Mutations in a minibinder designed against a bacterial four helix bundle protein

The target was a four helix bundle protein from bacteria.

Target sequence: MRNYKKYEVWELSHHLVKEIYLVTSQYPKEELFGLISQIRRAAISIPNNIAEGCGRWTDKEFGRFIDISIGSANETEYLLLLSMELNYISKEKYQILSQQLNLIRQKLIQLRKVLGFTQEAGSRKH

Starting binder sequence: GVTEADKKEANAKIKELQDELNAAKAKLKKLKAAKDKDKDAISAVAREIGFLRFDQRLAINFRDSGSIEEPPEFLQKAFQEQLKELQ

Here is the predicted structure of the unmutated complex.
């Protein structure tokens, strides 16, 4: 099994989750069971799915969890955009977090490409 | 501060989440007991359980302290519990 802590993208996404907890702690309490919960769930899904994929034996299964992480990164970015438009976070804070998400997404896509190539070769030999 | 109305709303949410947690745990037990295990369904339900626990902890913290911050160790604990469910 793969060690998820060895993946830089996991560490970057783990750090992002902590930042989102700090940022969303400043949102209005009326969002507690709405936007706060939704954005934290989306953000946590990024590193959680990387780690879950690392626990799978095949590159095909790992790749499926990386796809879920990519989707979660997109959802997190949309919810941050919405947060900025609702004036819950500043444009500057949104831009900083969006840059972090873009880096995470690009690293996930590169990982997915490697797994797709390796997965095809491995499946045919086994 | 936390008003009595806020406490009542948080308690209602905590109960709702507990009911959902109980249902999700029962579903997970059935999926794990199946002869032909659906690993993707097991994983999805395990993730949902983690998120429900997370939301419930947030509601409890708000009720008890008025804070919507979560301690970092709760995040780590919830993640470790999800990994345990996959083993």
């Amino acid at each position: 099994m793969r060690n998820y802590k060895k993946y830089e993208v996991w560490e970057l996404s783990h750090h992002l989750v902590k930042e989102i907890y700090l940022v969303t702690s400043q949102y209005p309490k009326e969002e507690l069971f709405g936007l706060i919960s939704q954005i934290r769930r989306a953000a946590i899904s990024i590193p959680n799915n990387i780690a879950e994929g690392c626990g799978r034996w095949t590159d095909k299964e790992f790749g499926r969890f990386i796809d879920i992480s990519i989707g979660s990164a997109n959802e997190t970015e949309y919810l941050l955009l919405l947060s900025m438009e609702l004036n819950y976070i500043s444009k500057e804070k949104y831009q900083i977090l969006s840059q972090q998400l873009n880096l995470i997404r690009q690293k996930l896509i590169q990982l997915r490409k490697v797994l797709g190539f390796t997965q095809e070769a491995g499946s045919r030999k086994h | 501060g936390v008003t009595e109305a806020d406490k009542k709303e948080a308690n209602a949410k905590i109960k709702e989440l507990q009911d959902e947690l109980n249902a999700a745990k029962a579903k997970l037990k059935k999926l794990k007991a199946a002869k032909d295990k659906d690993k993707d369904a097991i994983s999805a339900v395990a993730r949902e359980i983690g998120f429900l626990r997370f939301d419930q902890r947030l509601a409890i913290n708000f009720r008890d302290s008025g804070s919507i911050e979560e301690p970092p160790e709760f995040l780590q604990k919830a993640f470790q519990e999800q990994l345990k469910e996959l083993q």

All structures and binding outcomes described here are computed predictions, and none was checked by experiment.

Variant 1. Binder lysine 39 was mutated to serine and serine 43 to threonine, both in helix 2. The starting sequence, which served as the first working design, had no reliable placement on the target, so neither residue had assignable contacts. The complex was predicted to form less readily. The variant could not be placed reliably either, leaving the decline unexplained, and it was set aside.

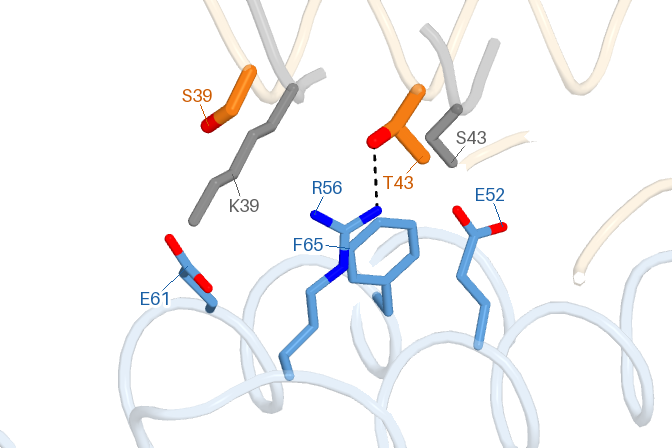
Binder serine 43 to threonine and lysine 39 to serine near target Glu52, Arg56, Glu61 and Phe65, with old side chains in gray, new ones in orange and target residues in blue. Throughout, dashed lines are the polar contacts of just the one model drawn; only those that persist from model to model count as bonds in the text.

Variant 2. Binder leucine 75, in helix 3 and without known contacts, was mutated to tyrosine. Introducing the aromatic ring left the predicted affinity about the same. The binding mode remained uncertain, and leucine was retained.

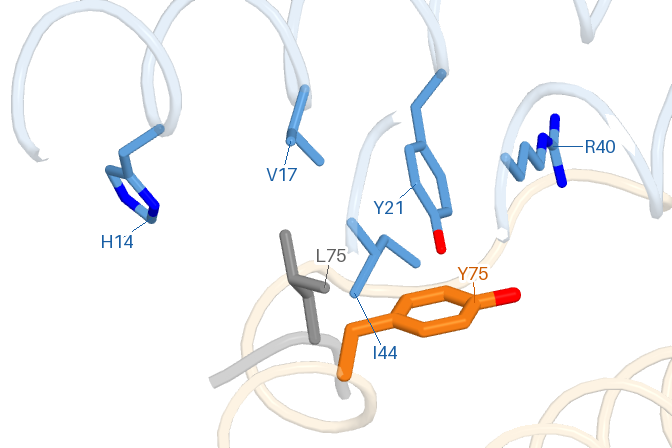
Binder leucine 75 to tyrosine, with target His14, Val17, Tyr21, Arg40 and Ile44.

Variant 3. Binder glutamine 82, also in helix 3 and without an established partner, was mutated to lysine. The model indicated that binding would probably be compromised. With no dependable docking arrangement, the effect of the added positive charge could not be traced, and the mutation was dropped.

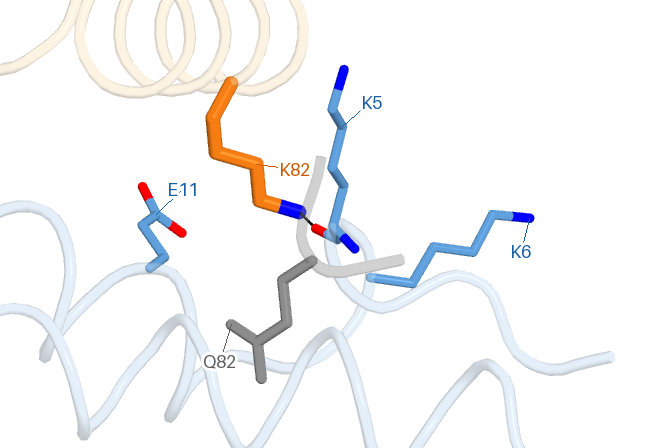
Binder glutamine 82 to lysine, with the earlier binder superimposed on the variant's pose near target Lys5, Lys6 and Glu11.

Variant 4. Binder glycine 50, in helix 2, was mutated to leucine, and isoleucine 68, in the following loop, to valine. Neither had defined contacts beforehand. The target was predicted to find this variant a far tighter partner, and it became the working design. The binder now adopted a well-defined position. Its Val68 rested against target Ser25, Leu32 and Ile36 and made a backbone hydrogen bond to target Arg40, while its Leu50 only grazed target Ile44 and Asn48. Replacing flexible glycine may have steadied the helix, and compact valine may have suited the largely nonpolar patch, but the contributions were not separated.

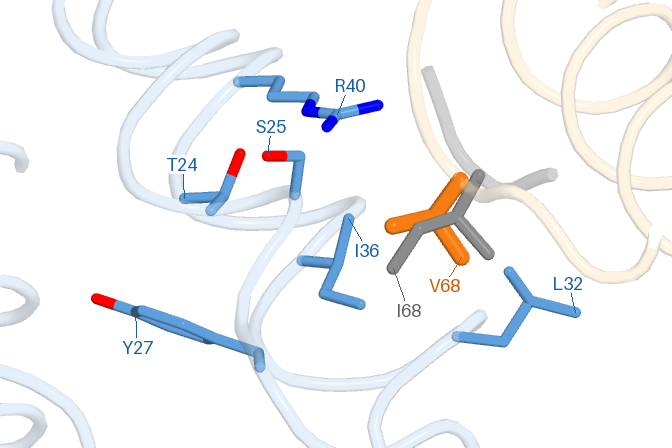
Binder isoleucine 68 to valine, with target Ser25, Leu32, Ile36 and Arg40.

Variant 5. Binder leucine 50 was mutated to tyrosine and phenylalanine 79, in helix 3, to methionine. The leucine had brushed target Ile44 and Asn48, and the phenylalanine had lain against target Tyr4, Trp10, Pro47, Asn48 and Ala51. The computed verdict was a severely impaired binder, which was discarded. It no longer docked convincingly. Tyrosine may have been too bulky, or flexible methionine a poor substitute for a flat ring.

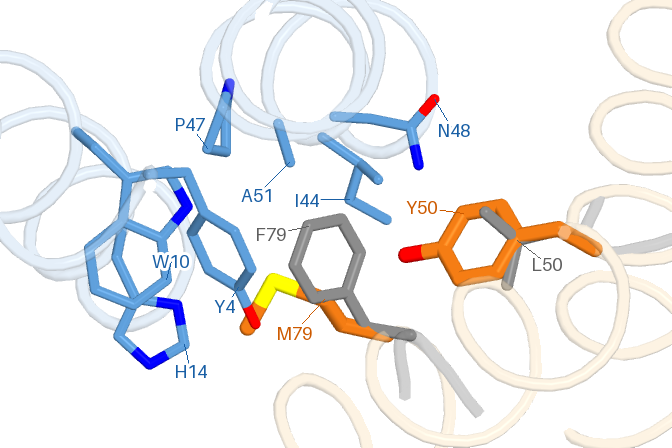
Binder phenylalanine 79 to methionine and leucine 50 to tyrosine, overlaid on the earlier pose beside target Tyr4, Trp10, Ile44, Asn48 and Ala51.

Variant 6. In binder helix 3, leucine 75 was mutated to isoleucine and leucine 83 to asparagine. The former had touched target Tyr21, and the latter target Tyr4 and Ala51. The complex was expected to form less readily, so neither mutation was kept. Binder Ile75 still met target Tyr21, but Asn83 had no persistent partner. Binder Phe79 shifted from target Tyr4 and Ala51 toward Ile44, and binder Arg47 lost its hydrogen bond to target Asn48. A short polar side chain at 83 plausibly loosened this nonpolar contact, although isoleucine may have contributed.

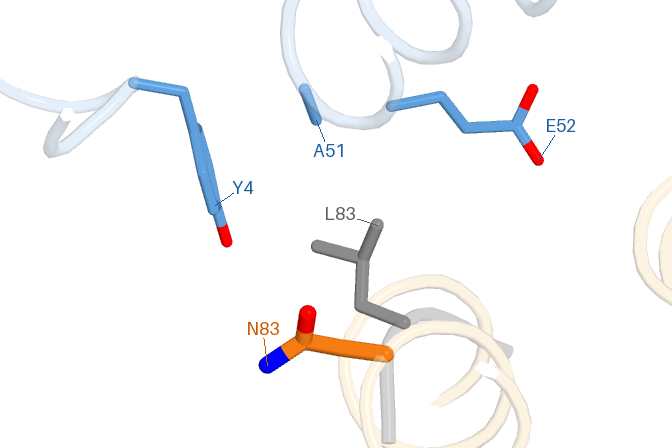
Binder leucine 83 to asparagine, with target Tyr4, Ala51 and Glu52.

Variant 7. In binder helix 2, arginine 47 was mutated to valine and phenylalanine 62 to lysine. The arginine had hydrogen-bonded to target Asn48 and Asn49 and formed a salt bridge with target Glu52, while the phenylalanine had leaned on target Lys29 and Leu32. Introducing the pair sharply lowered the predicted affinity, and it was rejected. No credible placement survived. Valine cannot reproduce arginine's polar bonds, and lysine would bring like charge toward target Lys29, so either could have been responsible.

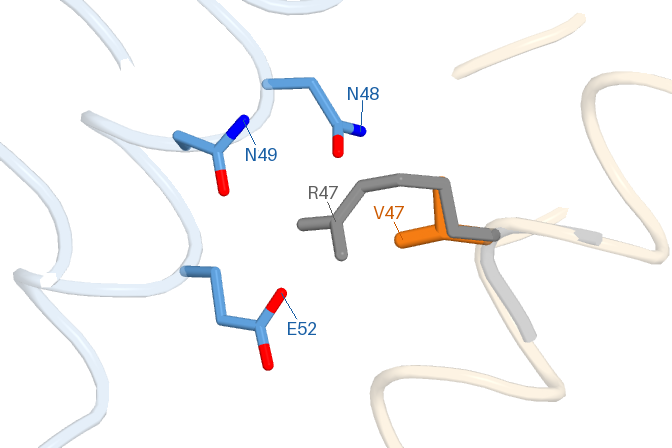
Binder arginine 47 to valine, overlaid on the earlier pose beside target Asn48, Asn49 and Glu52.

Variant 8. Binder lysine 13, in helix 1, was mutated to valine, and serine 43 to lysine. The original lysine had lain against target Phe33, and the serine had hydrogen-bonded to target Glu52. Modelling suggested that binding would be badly compromised, and the working design stood. The variant's position was uncertain. Although lysine could in principle pair with target Glu52, it may have been too long for this site, and valine is generally less favorable in a helix.

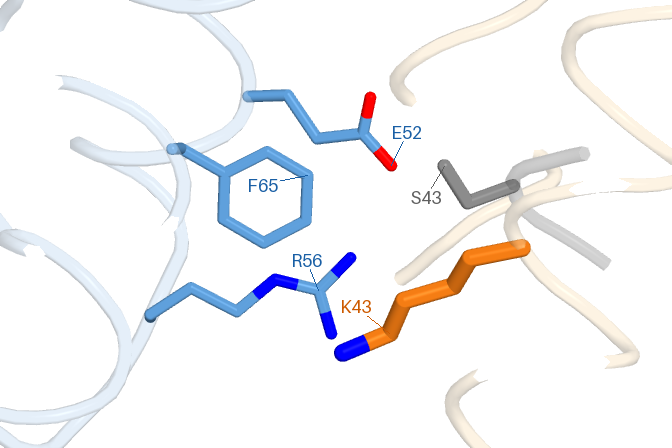
Binder serine 43 to lysine, with target Glu52, Arg56 and Phe65.

Variant 9. Binder glutamine 82 was again mutated to lysine, now in a design where it hydrogen-bonded to target Asn48. The target was predicted to find the variant a looser partner, and glutamine stayed. Binder Lys82 kept the hydrogen bond, lay against target Asn48 and added a salt bridge to target Glu52. However, binder Arg47 lost its bonds to those same residues, and binder Asp40 lost its salt bridge to target Arg56. In this arrangement the lysine apparently competed with the arginine, so its new bond came at the expense of existing ones.

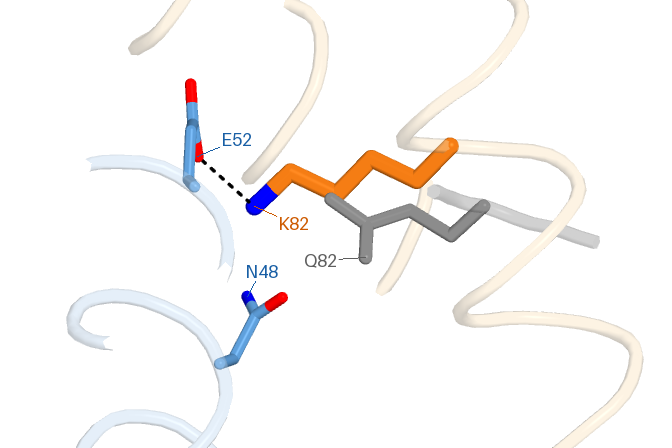
Binder glutamine 82 to lysine, with target Asn48 and Glu52.

Variant 10. Binder glutamine 80, which hydrogen-bonded from helix 3 to target Tyr4, was mutated to glycine. The predicted verdict was a roughly equivalent binder, and the mutation was not adopted. Glycine made no lasting contact, suggesting that the hydrogen bond had contributed little.

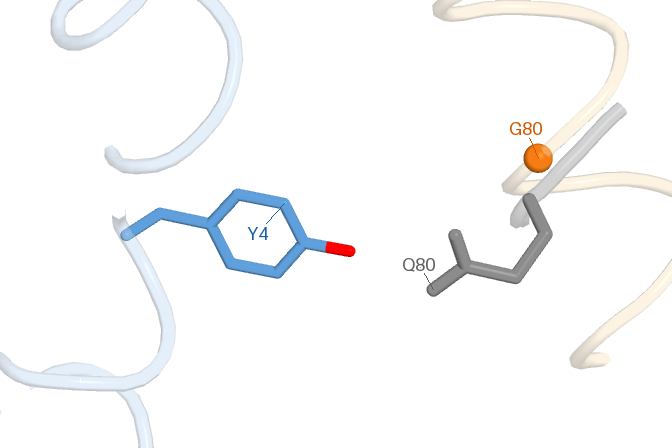
Binder glutamine 80 to glycine, with target Tyr4.

Variant 11. Binder serine 43 was mutated to asparagine and leucine 75 to glutamate. They had respectively hydrogen-bonded to target Glu52 and touched target Tyr21. The complex was predicted to form far less readily, and both were abandoned. The binder could no longer be positioned with confidence. A larger side chain may have disturbed the bond at 43, or a charge may have been poorly accommodated where leucine had covered the target's ring.

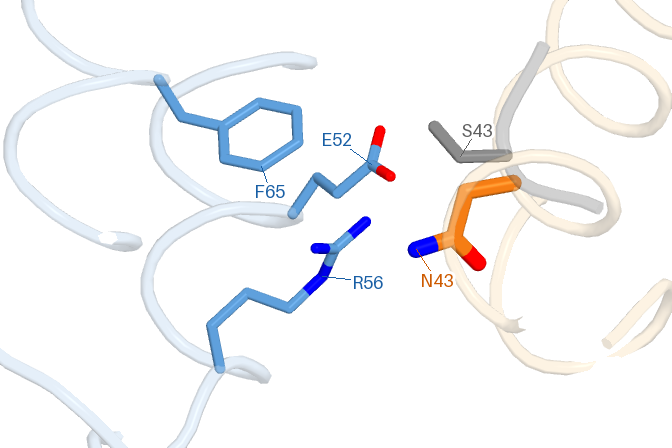
Binder serine 43 to asparagine, overlaid on the earlier pose beside target Glu52, Arg56 and Phe65.

Variant 12. Binder phenylalanine 54, in helix 2, and leucine 86, in helix 3, were both mutated to alanine. They had rested on target Ile44 and Glu52, respectively. Introducing the alanines kept the predicted affinity about level, and the working design was unchanged. Binder Ala86 still reached target Glu52, whereas Ala54 had no regular contact and binder Phe79 left target Tyr4 and Ala51. Neither large side chain appeared essential.

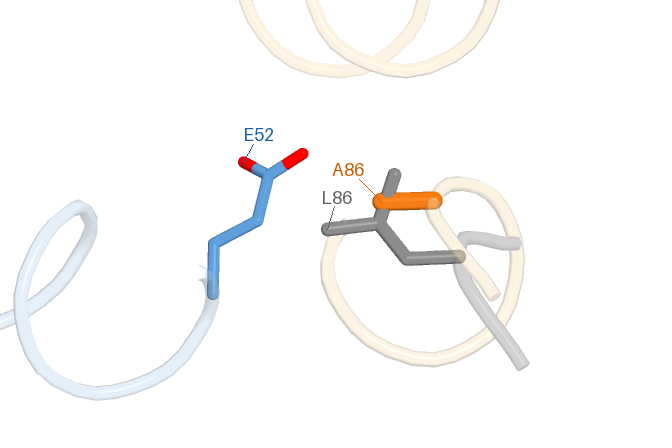
Binder leucine 86 to alanine, with target Glu52.

Variant 13. In binder helix 2, aspartate 55 was mutated to threonine and phenylalanine 62 to histidine. The aspartate had touched target Phe33, hydrogen-bonded to Ser37 and formed a salt bridge with Arg41. The phenylalanine had contacted target Lys29 and Leu32. Binding was predicted to be heavily compromised, and the variant was discarded. It had no well-defined docking position. Neutral threonine cannot form the salt bridge and histidine is more polar than phenylalanine, so both were plausible causes.

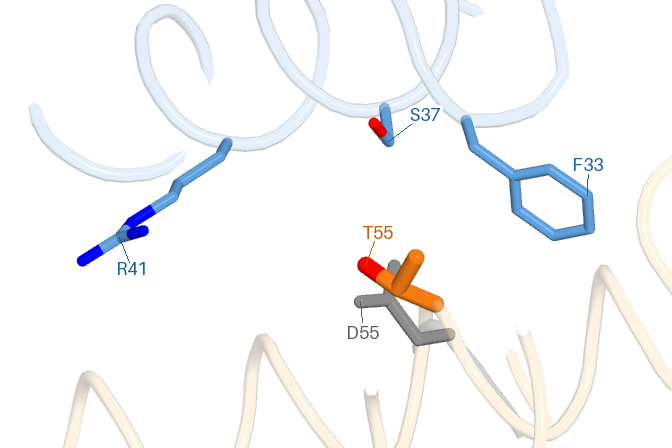
Binder aspartate 55 to threonine, with target Phe33, Ser37 and Arg41.

Variant 14. Binder proline 71, a loop residue with no consistent target contact, was mutated to serine. The target was predicted to find this variant a tighter partner, and it became the working design. Serine made no consistent contact either, but binder Leu58 now settled against target Phe33 and Ile36. Meanwhile binder Val68 parted from target Leu32, and binder Phe79 from target Ala51. The effect seemed indirect: removing proline's backbone constraint may have let helix 2 seat more closely.

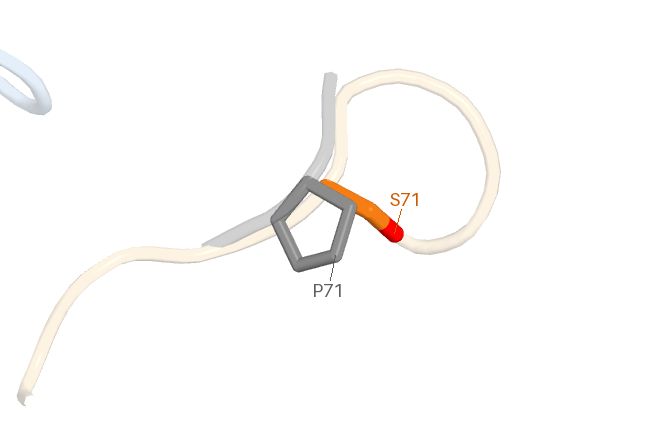
Binder proline 71 to serine, with no target residue near enough to be drawn.

Variant 15. In binder helix 2, aspartate 40 was mutated to asparagine and phenylalanine 54 to leucine. The aspartate had formed salt bridges with target Arg56 and Arg64, and the phenylalanine had touched target Ile44. The computed verdict was a greatly improved binder, which became the working design. Binder Asn40 hydrogen-bonded to target Arg56, and binder Leu54 lightly brushed target Tyr21 and Ile44. These lighter contacts did not explain the gain, and neither mutation was tested alone.

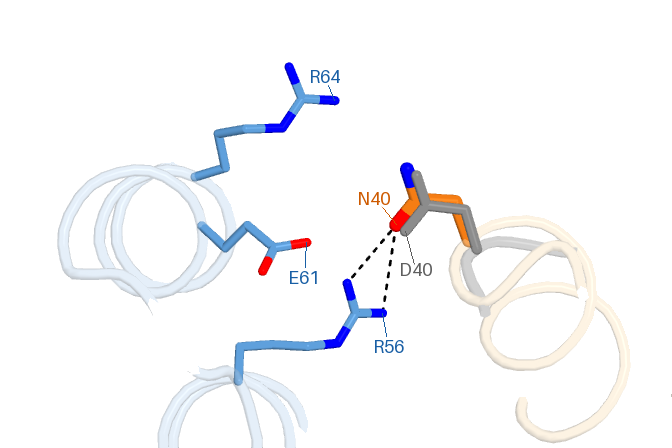
Binder aspartate 40 to asparagine, with target Arg56, Glu61 and Arg64.

Variant 16. Binder asparagine 40, hydrogen-bonded to target Arg56, was mutated to serine, and glutamate 70, a loop residue lying against target Tyr21, to leucine. The complex was expected to form much less readily, and the pair was rejected. Binder Leu70 still met target Tyr21, but Ser40 had no stable contact, perhaps because it was too short. Binder Asp55 and Leu58 also withdrew from target Phe33, and Leu58 from target Ile36, suggesting a wider shift in seating.

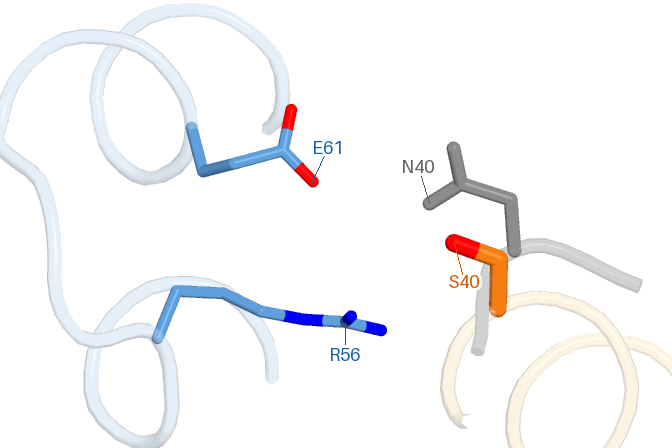
Binder asparagine 40 to serine, with target Arg56 and Glu61.

Variant 17. Binder lysine 13 was mutated to valine and glutamate 70 to isoleucine. They had contacted target Phe33 and Tyr21, respectively. Introducing them greatly lowered the predicted affinity, and neither was kept. Both new residues retained those partners, yet binder Asp55 and Leu58 lost the same contacts as in variant 16. The shared pattern suggested that a hydrophobic residue at 70 unsettled the interface, though Val13 had also appeared in the much weaker prediction for variant 8.

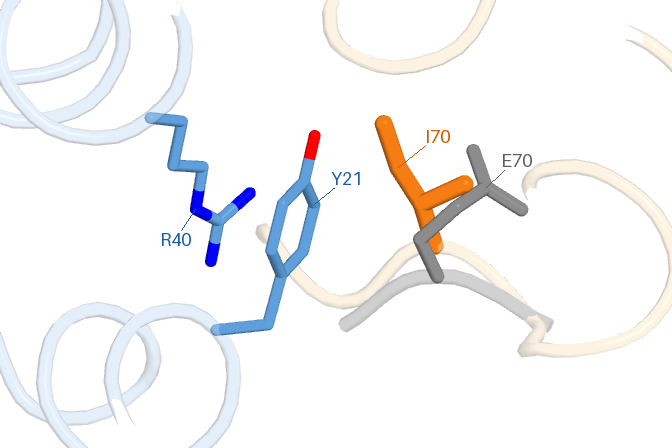
Binder glutamate 70 to isoleucine, with target Tyr21 and Arg40.

Variant 18. Binder phenylalanine 79, which by this stage had no sustained target contact, was mutated to asparagine. The model indicated that binding would be severely compromised, and phenylalanine was retained. Binder Asn79 only skimmed target Ile44 and Asn48, so direct contacts did not account for the decline. The ring may have supported the binder's own packing or filled space beside the target, roles for which asparagine, and possibly the earlier methionine, would be less suited.

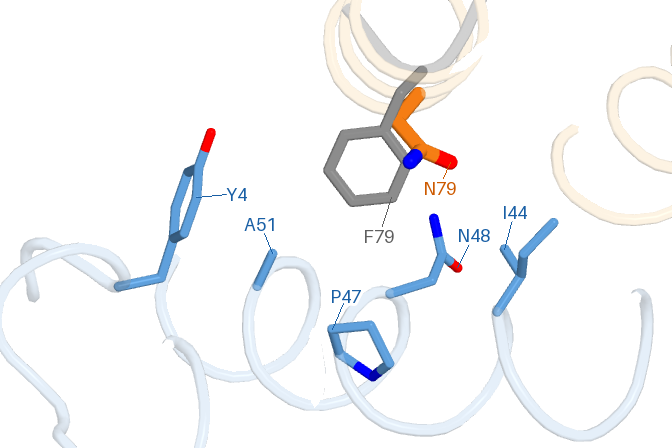
Binder phenylalanine 79 to asparagine, with target Tyr4, Ile44, Pro47, Asn48 and Ala51.

Variant 19. Binder leucine 75, against target Tyr21, was mutated to phenylalanine, and leucine 83, against target Tyr4 and Ala51, to lysine. The target was predicted to find the variant a far looser partner, and it was set aside. Binder Phe75 kept its contact, but Lys83 held none. Binder Arg47 lost its salt bridge to target Glu52, and binder Asp55 and Leu58 left target Phe33. As in variant 6, a polar residue at 83 seemed unsuitable, but position 75 changed on both occasions.

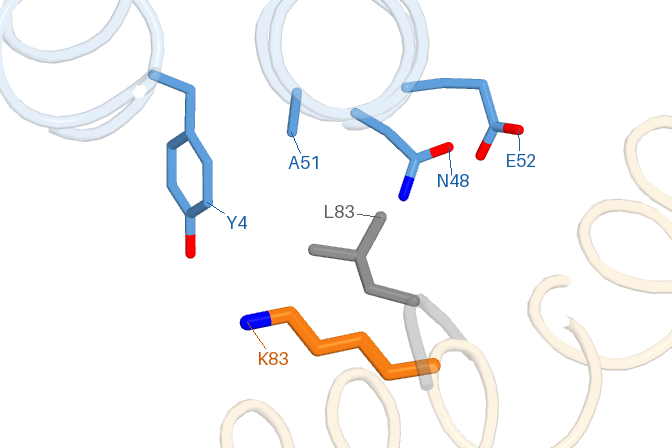
Binder leucine 83 to lysine, with target Tyr4, Asn48, Ala51 and Glu52.

The best design overall was variant 15, which had a confidently modelled interface and was predicted to bind far better than the start. It carried glycine 50 to leucine, isoleucine 68 to valine, proline 71 to serine, aspartate 40 to asparagine and phenylalanine 54 to leucine.

Final binder sequence: GVTEADKKEANAKIKELQDELNAAKAKLKKLKAAKDKDKNAISAVAREILFLRLDQRLAINFRDSGSVEESPEFLQKAFQEQLKELQ

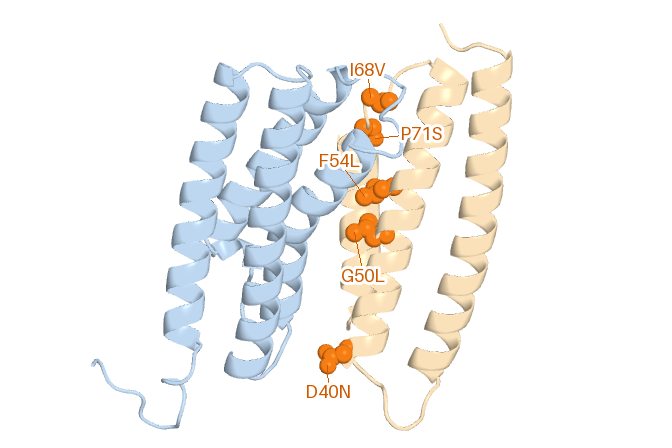
The whole final complex, with the target in pale blue, the binder in pale orange and side chains that differ from the start as orange spheres.

Against this target, the predictions favored a binder whose helix 2 combined polar anchors with nonpolar packing. The binder's polar anchors were a neutral amide at 40 for target Arg56, a small hydroxyl at 43 for target Glu52, arginine at 47 for target Asn48, Asn49 and Glu52, and aspartate at 55 for target Ser37 and Arg41. Binder Phe51 lay against target Arg41 and Ile44. The target surface spanning Ser25, Lys29, Leu32, Phe33 and Ile36 was covered by hydrophobic binder residues Leu58, Ala59, Phe62 and Val68. From helix 1, binder Lys13 met target Phe33 and binder Asp6 paired with target Lys29.

Elsewhere in the binder, the predictions favored Glu70 and Leu75 against target Tyr21, neutral Gln82 beside target Asn48, and Leu83 on target Tyr4 and Ala51. They also favored Leu50, Ser71 and Phe79 despite little direct contact, while positions 54, 80 and 86 tolerated smaller side chains. They disfavored lysine at 82 and asparagine at 79, each tested alone. On the less certain evidence of paired mutations, they also argued against removing the charges at 47 and 55, larger residues at 43, valine at 13, hydrophobic residues at 70, and polar residues at 62 or 83.